A binder for this site on a bacterial non-specific lipid-transfer protein has two kinds of chemistry to satisfy. It must cover nonpolar side chains where a helix lies against a sheet, while accommodating the polar groups of the strands and loops around them.

Target sequence: MRVLASVLQTGSDRPADALERHLVRLGAANAYEQAGVGPEDISVAEVHDATAIGEIIQSEVLGLCPAGEGGPMAERGETRIGGRIPINPSGGLESKGHPIGATGLGQIFELVAQLRGEAGARQVEGARIAIAENGGGLRGVEEAVACITLLGR

Starting minibinder, 63 residues: PSDRELVEEIVDALPDSDPRTATNFLTNLAKQYLIDAPEYGIPPEEVRDVMEAFGEGIERVSQ

Predicted structure:
């Protein structure tokens, strides 16, 4: 399996409502260009979800749905295993009794297992291109940095 | 598995990656780990082990 892109994106001093300048949106655009794929090609995602709202925002800024559609997409079940775009098949930070808490390592490990067909009961059928997003630090209304990774089978 | 073991398994999964792309990926992943580690209270000795594993992985994929 291959790394298709890796971007470490820094944040800006944007107003809270200027999501077009969100560091994850900027980093994702760079990652998609490096990999030569678009958000419509993503089979499975692992995003840094401190809250359900955070997962929704990450879905939108990664381009996995249009702005404002993250909540409805999740309510339709599109982000569950078996849906159109499974997000956090590992269960994310909220569902674990012991978070792999400091790191994007757990995200990458899950996506490697998914792309190799080794995820067992969590397996996303047809996993081919995966995206991981992990953020850290604080700068204004967003994290100081975000790491965007694209992996492929 | 420990964080060190996760790094080793990730590196083992990359044999088809371009060496520059794989090096950049492991470097970025290591940087993110260092940013996150204090927030999650990871002991300094574990951080050192994990950084050693990243260094070994980078050496391996850059060849």
């Amino acid at each position: 399996m291959r790394v298709l892109a890796s971007v470490l994106q820094t944040g800006s001093d944007r107003p809270a409502d200027a999501l077009e300048r969100h560091l994850v949106r900027l980093g994702a655009a760079n990652a998609y260009e490096q990999a030569g794929v678009g958000p419509e090609d993503i089979s499975v995602a692992e995003v840094h979800d401190a809250t359900a709202i955070g997962e929704i925002i990450q879905s939108e800024v990664l381009g996995l749905c249009p702005a404002g559609e993250g909540g409805p997409m999740a309510e339709r079940g599109e982000t569950r295993i078996g849906g159109r775009i499974p997000i956090n098949p590992s269960g994310g930070l909220e569902s674990k009794g012991h978070p792999i808490g400091a790191t994007g390592l757990g995200q990458i490990f899950e996506l490697v297992a998914q792309l190799r067909g080794e995820a067992g009961a969590r397996q996303v059928e047809g996993a081919r291109i995966a995206i991981a997003e992990n953020g850290g630090g604080l700068r204004g209304v967003e994290e100081a940095v975000a790491c965007i990774t694209l992996l492929g089978r | 598995p420990s964080d060190r073991e996760l790094v080793e398994e990730i590196v083992d999964a990359l044999p088809d990656s371009d060496p520059r792309t794989a090096t950049n990926f492991l470097t970025n992943l290591a940087k993110q780990y260092l940013i996150d580690a204090p927030e999650y209270g990871i002991p300094p000795e574990e951080v050192r082990d994990v950084m050693e594993a990243f260094g070994e992985g980078i050496e391996r994929v850059s060849q």

All structures and binding effects described here are predictions and may be mistaken.

The binder's first helix lies across the target's Leu105, Ile108, Phe109 and Val112. The following loop passes the target's N-terminus, and the second helix runs from the target's Val3 and Ser6 toward its Asn134. Each candidate is made from, and compared with, the working design, meaning the highest-ranked sequence so far.

S17N, in the binder's loop, ranks higher than the start. Serine already forms a hydrogen bond with the backbone of the target's Val3. Asparagine keeps it, bonds to the backbone of the target's Met1 and rests against Arg2. The longer amide side chain plausibly reaches more of this exposed backbone, although new contacts along the second helix may also contribute. S17N enters the working design.

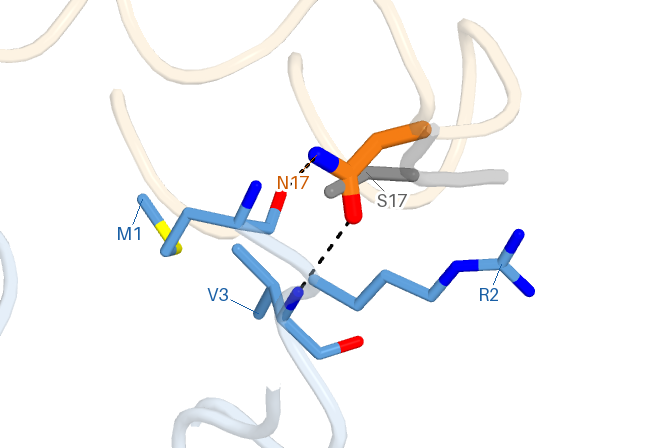
S17N, with the old side chain in gray, the new one in orange, and the target's Met1, Arg2 and Val3 in blue. The close-ups each come from a single predicted structure, whose polar contacts are dashed; some don't hold up in repeat predictions, and the text doesn't count them.

With D12Q, in the first helix, predicted binding is essentially unchanged. Aspartate and glutamine both only graze the target's Arg116, so the negative charge seems to contribute little. Asp12 stays.

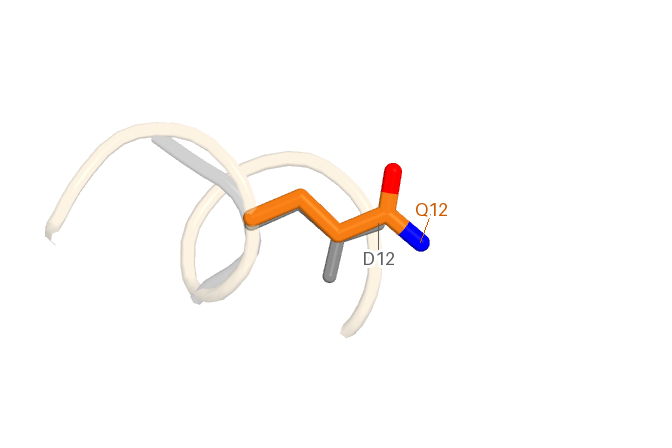
D12Q, with no target residue near enough to be drawn.

A candidate combining A13W in the first helix, N17Y in the loop and D36H in the second helix scores far below the working design. Beforehand, Ala13 sits against the target's Met1 and Val112, Asn17 bonds to target backbone, and Asp36 bonds to the target's Asn134. None of the bulkier replacements can be placed reliably in the model. Crowding is possible, but no single change can be blamed, and all are dropped.

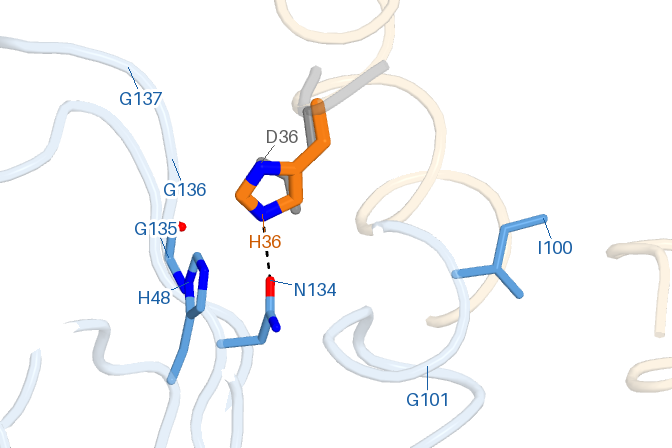
D36H near the target's His48, Ile100, Gly101 and Asn134.

K31M, in the second helix, ranks about level. Lysine lies against the target's Leu8, whereas methionine finds no lasting partner. That contact appears dispensable, but the working design keeps Lys31.

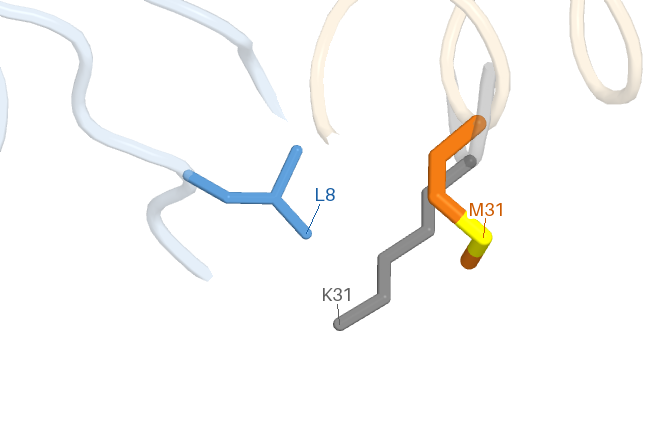
K31M beside the target's Leu8.

For F25N, also in the second helix, predicted affinity is far lower. The phenylalanine ring spans the target's Val3, Ser6, Ile108 and Thr149, bridging sheet and helix. Asparagine reaches only Val3. A small polar amide probably leaves this largely nonpolar hollow unfilled, and Phe25 is retained.

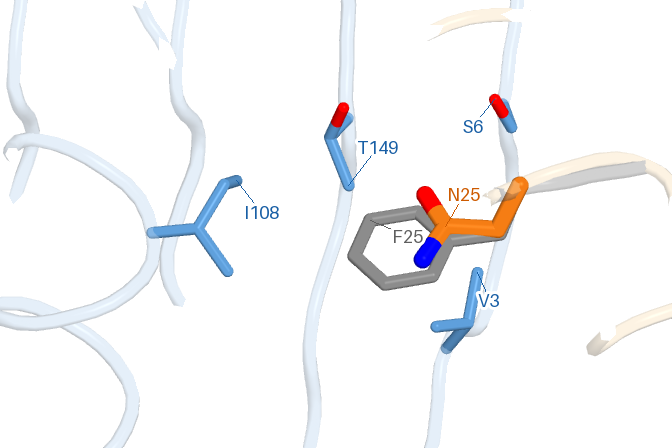
F25N among the target's Val3, Ser6, Ile108 and Thr149.

D36N, farther along that helix, is expected to help. The neutral amide preserves the hydrogen bond to the target's Asn134 but gives up contact with Gly101. The binder's Asn24 and Asn28 also lose bonds to the backbone of the target's Ser6. These contacts do not explain the gain. Asn36 is carried forward.

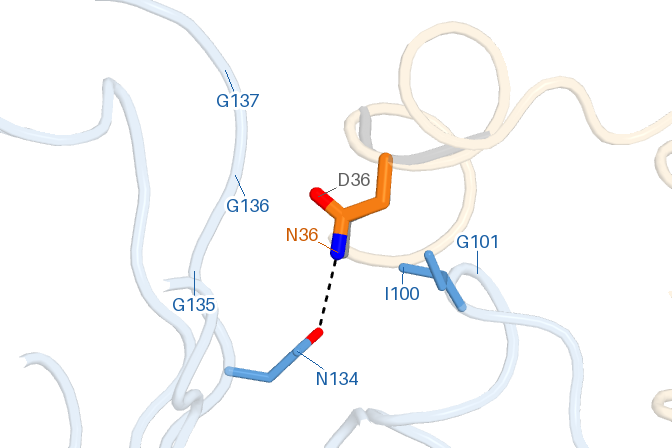
D36N near the target's Ile100, Gly101 and Asn134 to Gly137.

N24H, early in the second helix, leaves predicted binding about the same. Asn24 now only brushes the target's Ser6, while histidine leans on it and bonds to its backbone. An added hydrogen bond need not bring a net gain, since both partners must give up water to make it. Asn24 remains.

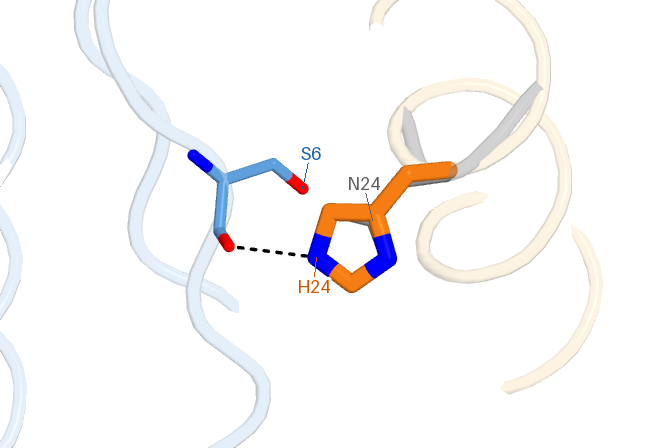
N24H beside the target's Ser6.

E9Y, in the first helix, scores on a par with the working design. Glutamate touches the target's Phe109, and tyrosine extends that contact to Val112. A ring looks suited to this nonpolar surface, yet the extra coverage brings no clear advantage, and the candidate is set aside.

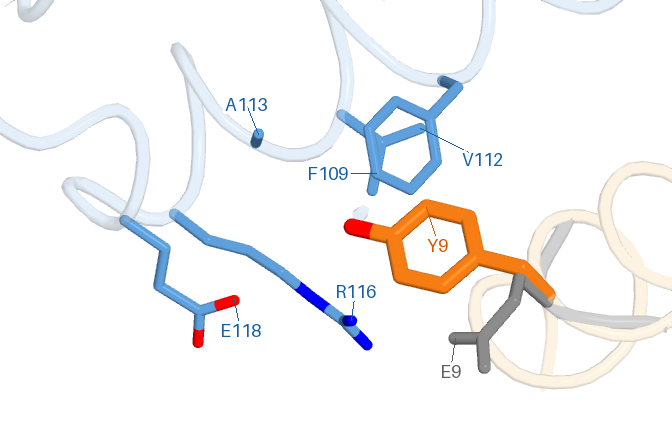
E9Y facing the target's Phe109, Val112, Ala113, Arg116 and Glu118.

L29F, in the middle of the second helix, is expected to hurt. Leucine rests on the target's Ile108, and phenylalanine additionally meets Gly104, Leu105 and Cys147. Touching more residues does not ensure a better fit, and the rigid ring may be too bulky this close to the target's helix. Leu29 is kept.

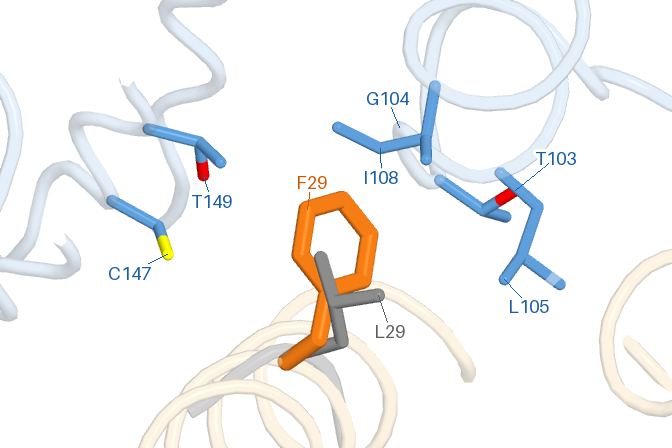
L29F among the target's Gly104, Leu105, Ile108 and Cys147.

When L6M and E9Y in the first helix accompany N36D in the second, predicted binding is improved. Met6 keeps leucine's contacts with the target's Leu105 and Phe109 and also reaches Ile100. Where glutamate meets only the target's Phe109, Tyr9 also covers Val112, Ala113 and Arg116 and forms a hydrogen bond with Glu118. The restored Asp36 trades the bond to the target's Asn134 for one to the backbone of Gly104, and lies against Thr103.

A carboxylate can suit the free backbone NH groups near the start of a helix, and flexible methionine can follow an uneven nonpolar surface. Still, E9Y alone is neutral and aspartate ranks below asparagine in the earlier comparison, so the changes may depend on one another. The credit cannot be divided, and all three enter the working design.

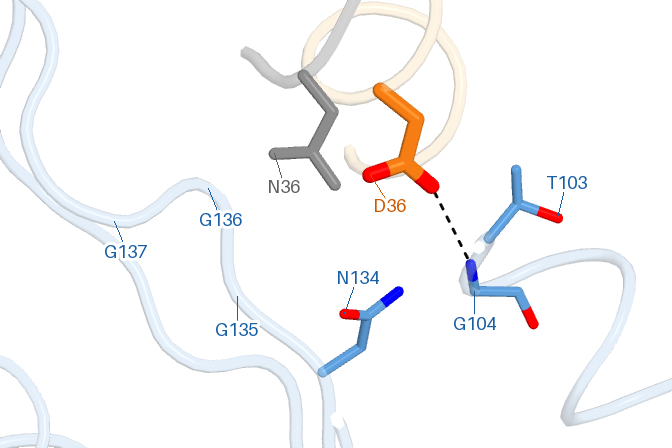
N36D near the target's Thr103, Gly104 and Asn134 to Gly137.

M6R makes little difference to predicted affinity. Arginine loses the target's Ile100 but still lies across Leu105 and Phe109, presumably using the nonpolar stem of its side chain. This suggests that reaching Ile100 is not essential. Met6 stays.

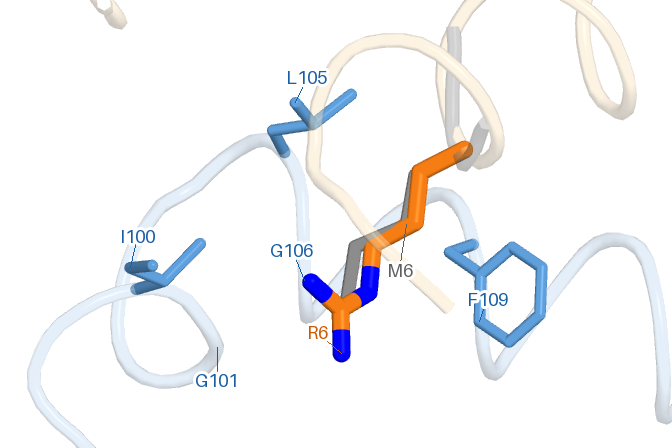
M6R beside the target's Ile100, Leu105 and Phe109.

Together, the aromatic changes Y9W, F25Y and Y40W rank far lower. Trp9 keeps the target's Phe109 and Val112 but loses Ala113, Arg116 and the bond to Glu118. Tyr25 has the same neighbors as phenylalanine while bringing a hydroxyl among them. At the end of the second helix, Tyr40 bonds to the backbone of the target's Ala102 and touches Thr103, whereas Trp40 only skims His48 and Pro99. Lost hydrogen bonds and a poorly accommodated hydroxyl could each contribute, and none of the changes is kept.

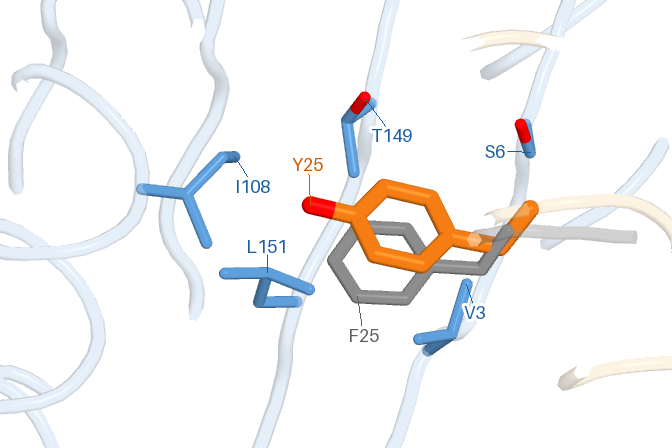
F25Y among the target's Val3, Ser6, Ile108, Thr149 and Leu151.

With T21D and Q32N in the second helix and I58L in the third, the ranking hardly moves. Asp21 has less contact than threonine with the target's Val3. Gln32 rests against the target's Asn134, while Asn32 also bonds to it and touches Cys147. Position 58 has no persistent contact with the target in either form. Small gains and losses might cancel here, and the working design stands.

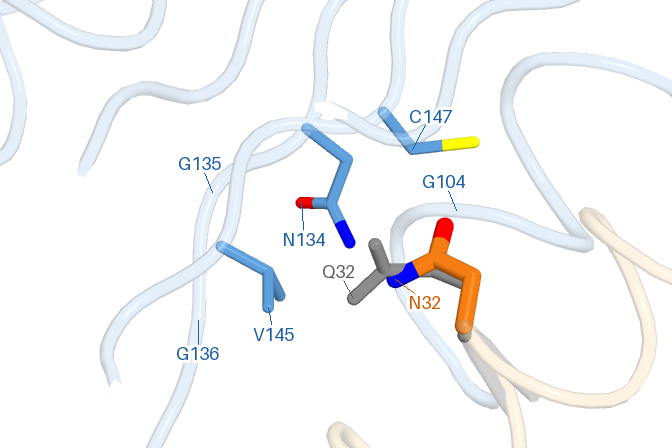
Q32N, as part of the combined candidate, near the target's Asn134, Val145 and Cys147.

Q32N by itself also scores about level. The shorter amide again adds the bond to the target's Asn134 and the contact with Cys147, while the binder's Asn28 loses touch with the target's Leu8. Either amide seems acceptable, which argues against a large hidden gain in the preceding combination. Gln32 is retained.

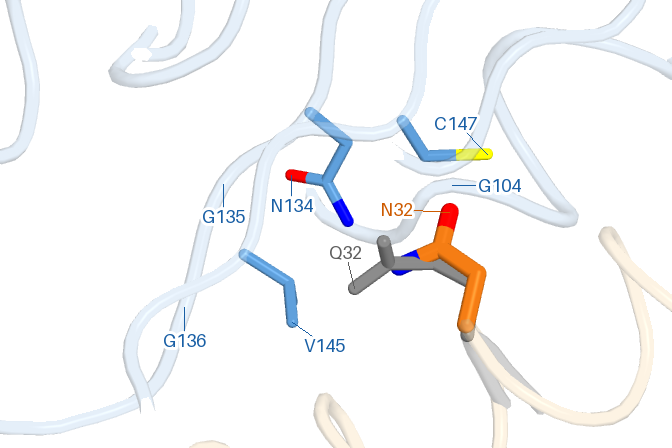
Q32N alone, near the target's Gly104, Asn134 and Cys147.

When F25Y is made alone, predicted binding is reduced. Tyrosine holds on to the target's Val3 and Thr149 but loses Ser6 and Ile108. As with asparagine, a likely reading is that a polar group suits this hollow poorly. The change may account for part of the larger drop with the three aromatic changes. Phe25 stays.

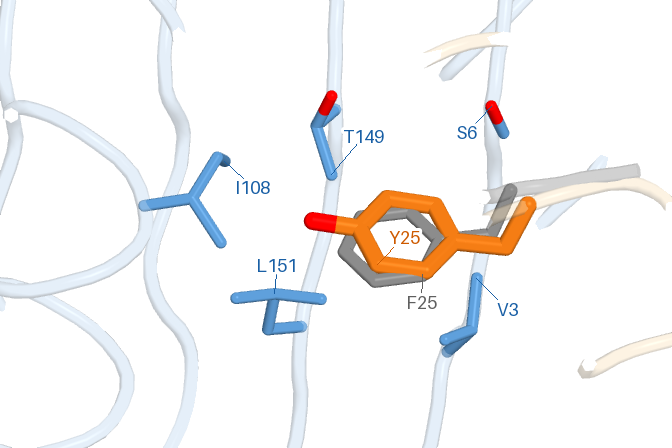
F25Y alone, with the target's Val3, Ser6, Ile108 and Thr149.

N17G, in the loop, leaves predicted affinity roughly where it is. Glycine gives up the bonds to the backbone of the target's Met1 and Val3 and makes only glancing contact with Arg2. Meanwhile the binder's Leu14 meets the target's Met1, and Asn24 regains its bond to the target's Ser6, which may compensate. Asn17 is kept, although it appears dispensable in this setting.

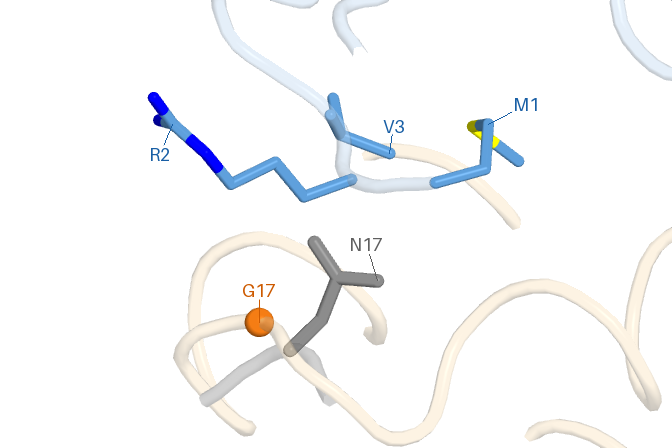
N17G beside the target's Met1, Arg2 and Val3.

The best design overall is the one produced by L6M, E9Y and N36D. It ranks far higher than the start, and its interface is predicted with confidence. Because position 36 returns to aspartate, its net changes are L6M, E9Y and S17N.

Final sequence: PSDREMVEYIVDALPDNDPRTATNFLTNLAKQYLIDAPEYGIPPEEVRDVMEAFGEGIERVSQ

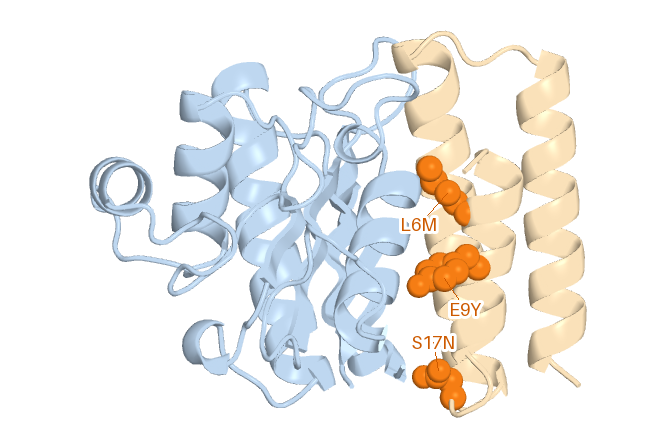
The final complex, with the target in pale blue, the binder in pale orange, and side chains that differ from the start as orange spheres.

For this target, the predictions favor a closely fitted nonpolar center. The clearest preference is for phenylalanine at binder position 25, between the target's Val3, Ser6, Ile108 and Thr149. Leucine is preferred to phenylalanine at position 29, against the target's Leu105 and Ile108. On the first helix, the favored combination has a long, flexible side chain at position 6 and tyrosine at position 9, both covering the target's Phe109.

Around that center, the highest-ranked design offers polar side chains to target backbone: Asn17 to Met1 and Val3, Asp36 to Gly104, and Tyr40 to Ala102. Asparagine ranks above serine at position 17, though glycine serves about as well in the final setting, and the choice between asparagine and aspartate at 36 may depend on the other changes present. Positions 12, 21, 24, 31, 32 and 58 tolerate the replacements tried. The predictions disfavor polar groups at 25 and extra bulk at 29, as well as large rings introduced together at 13, 17 and 36, or tryptophans at 9 and 40 combined with tyrosine at 25.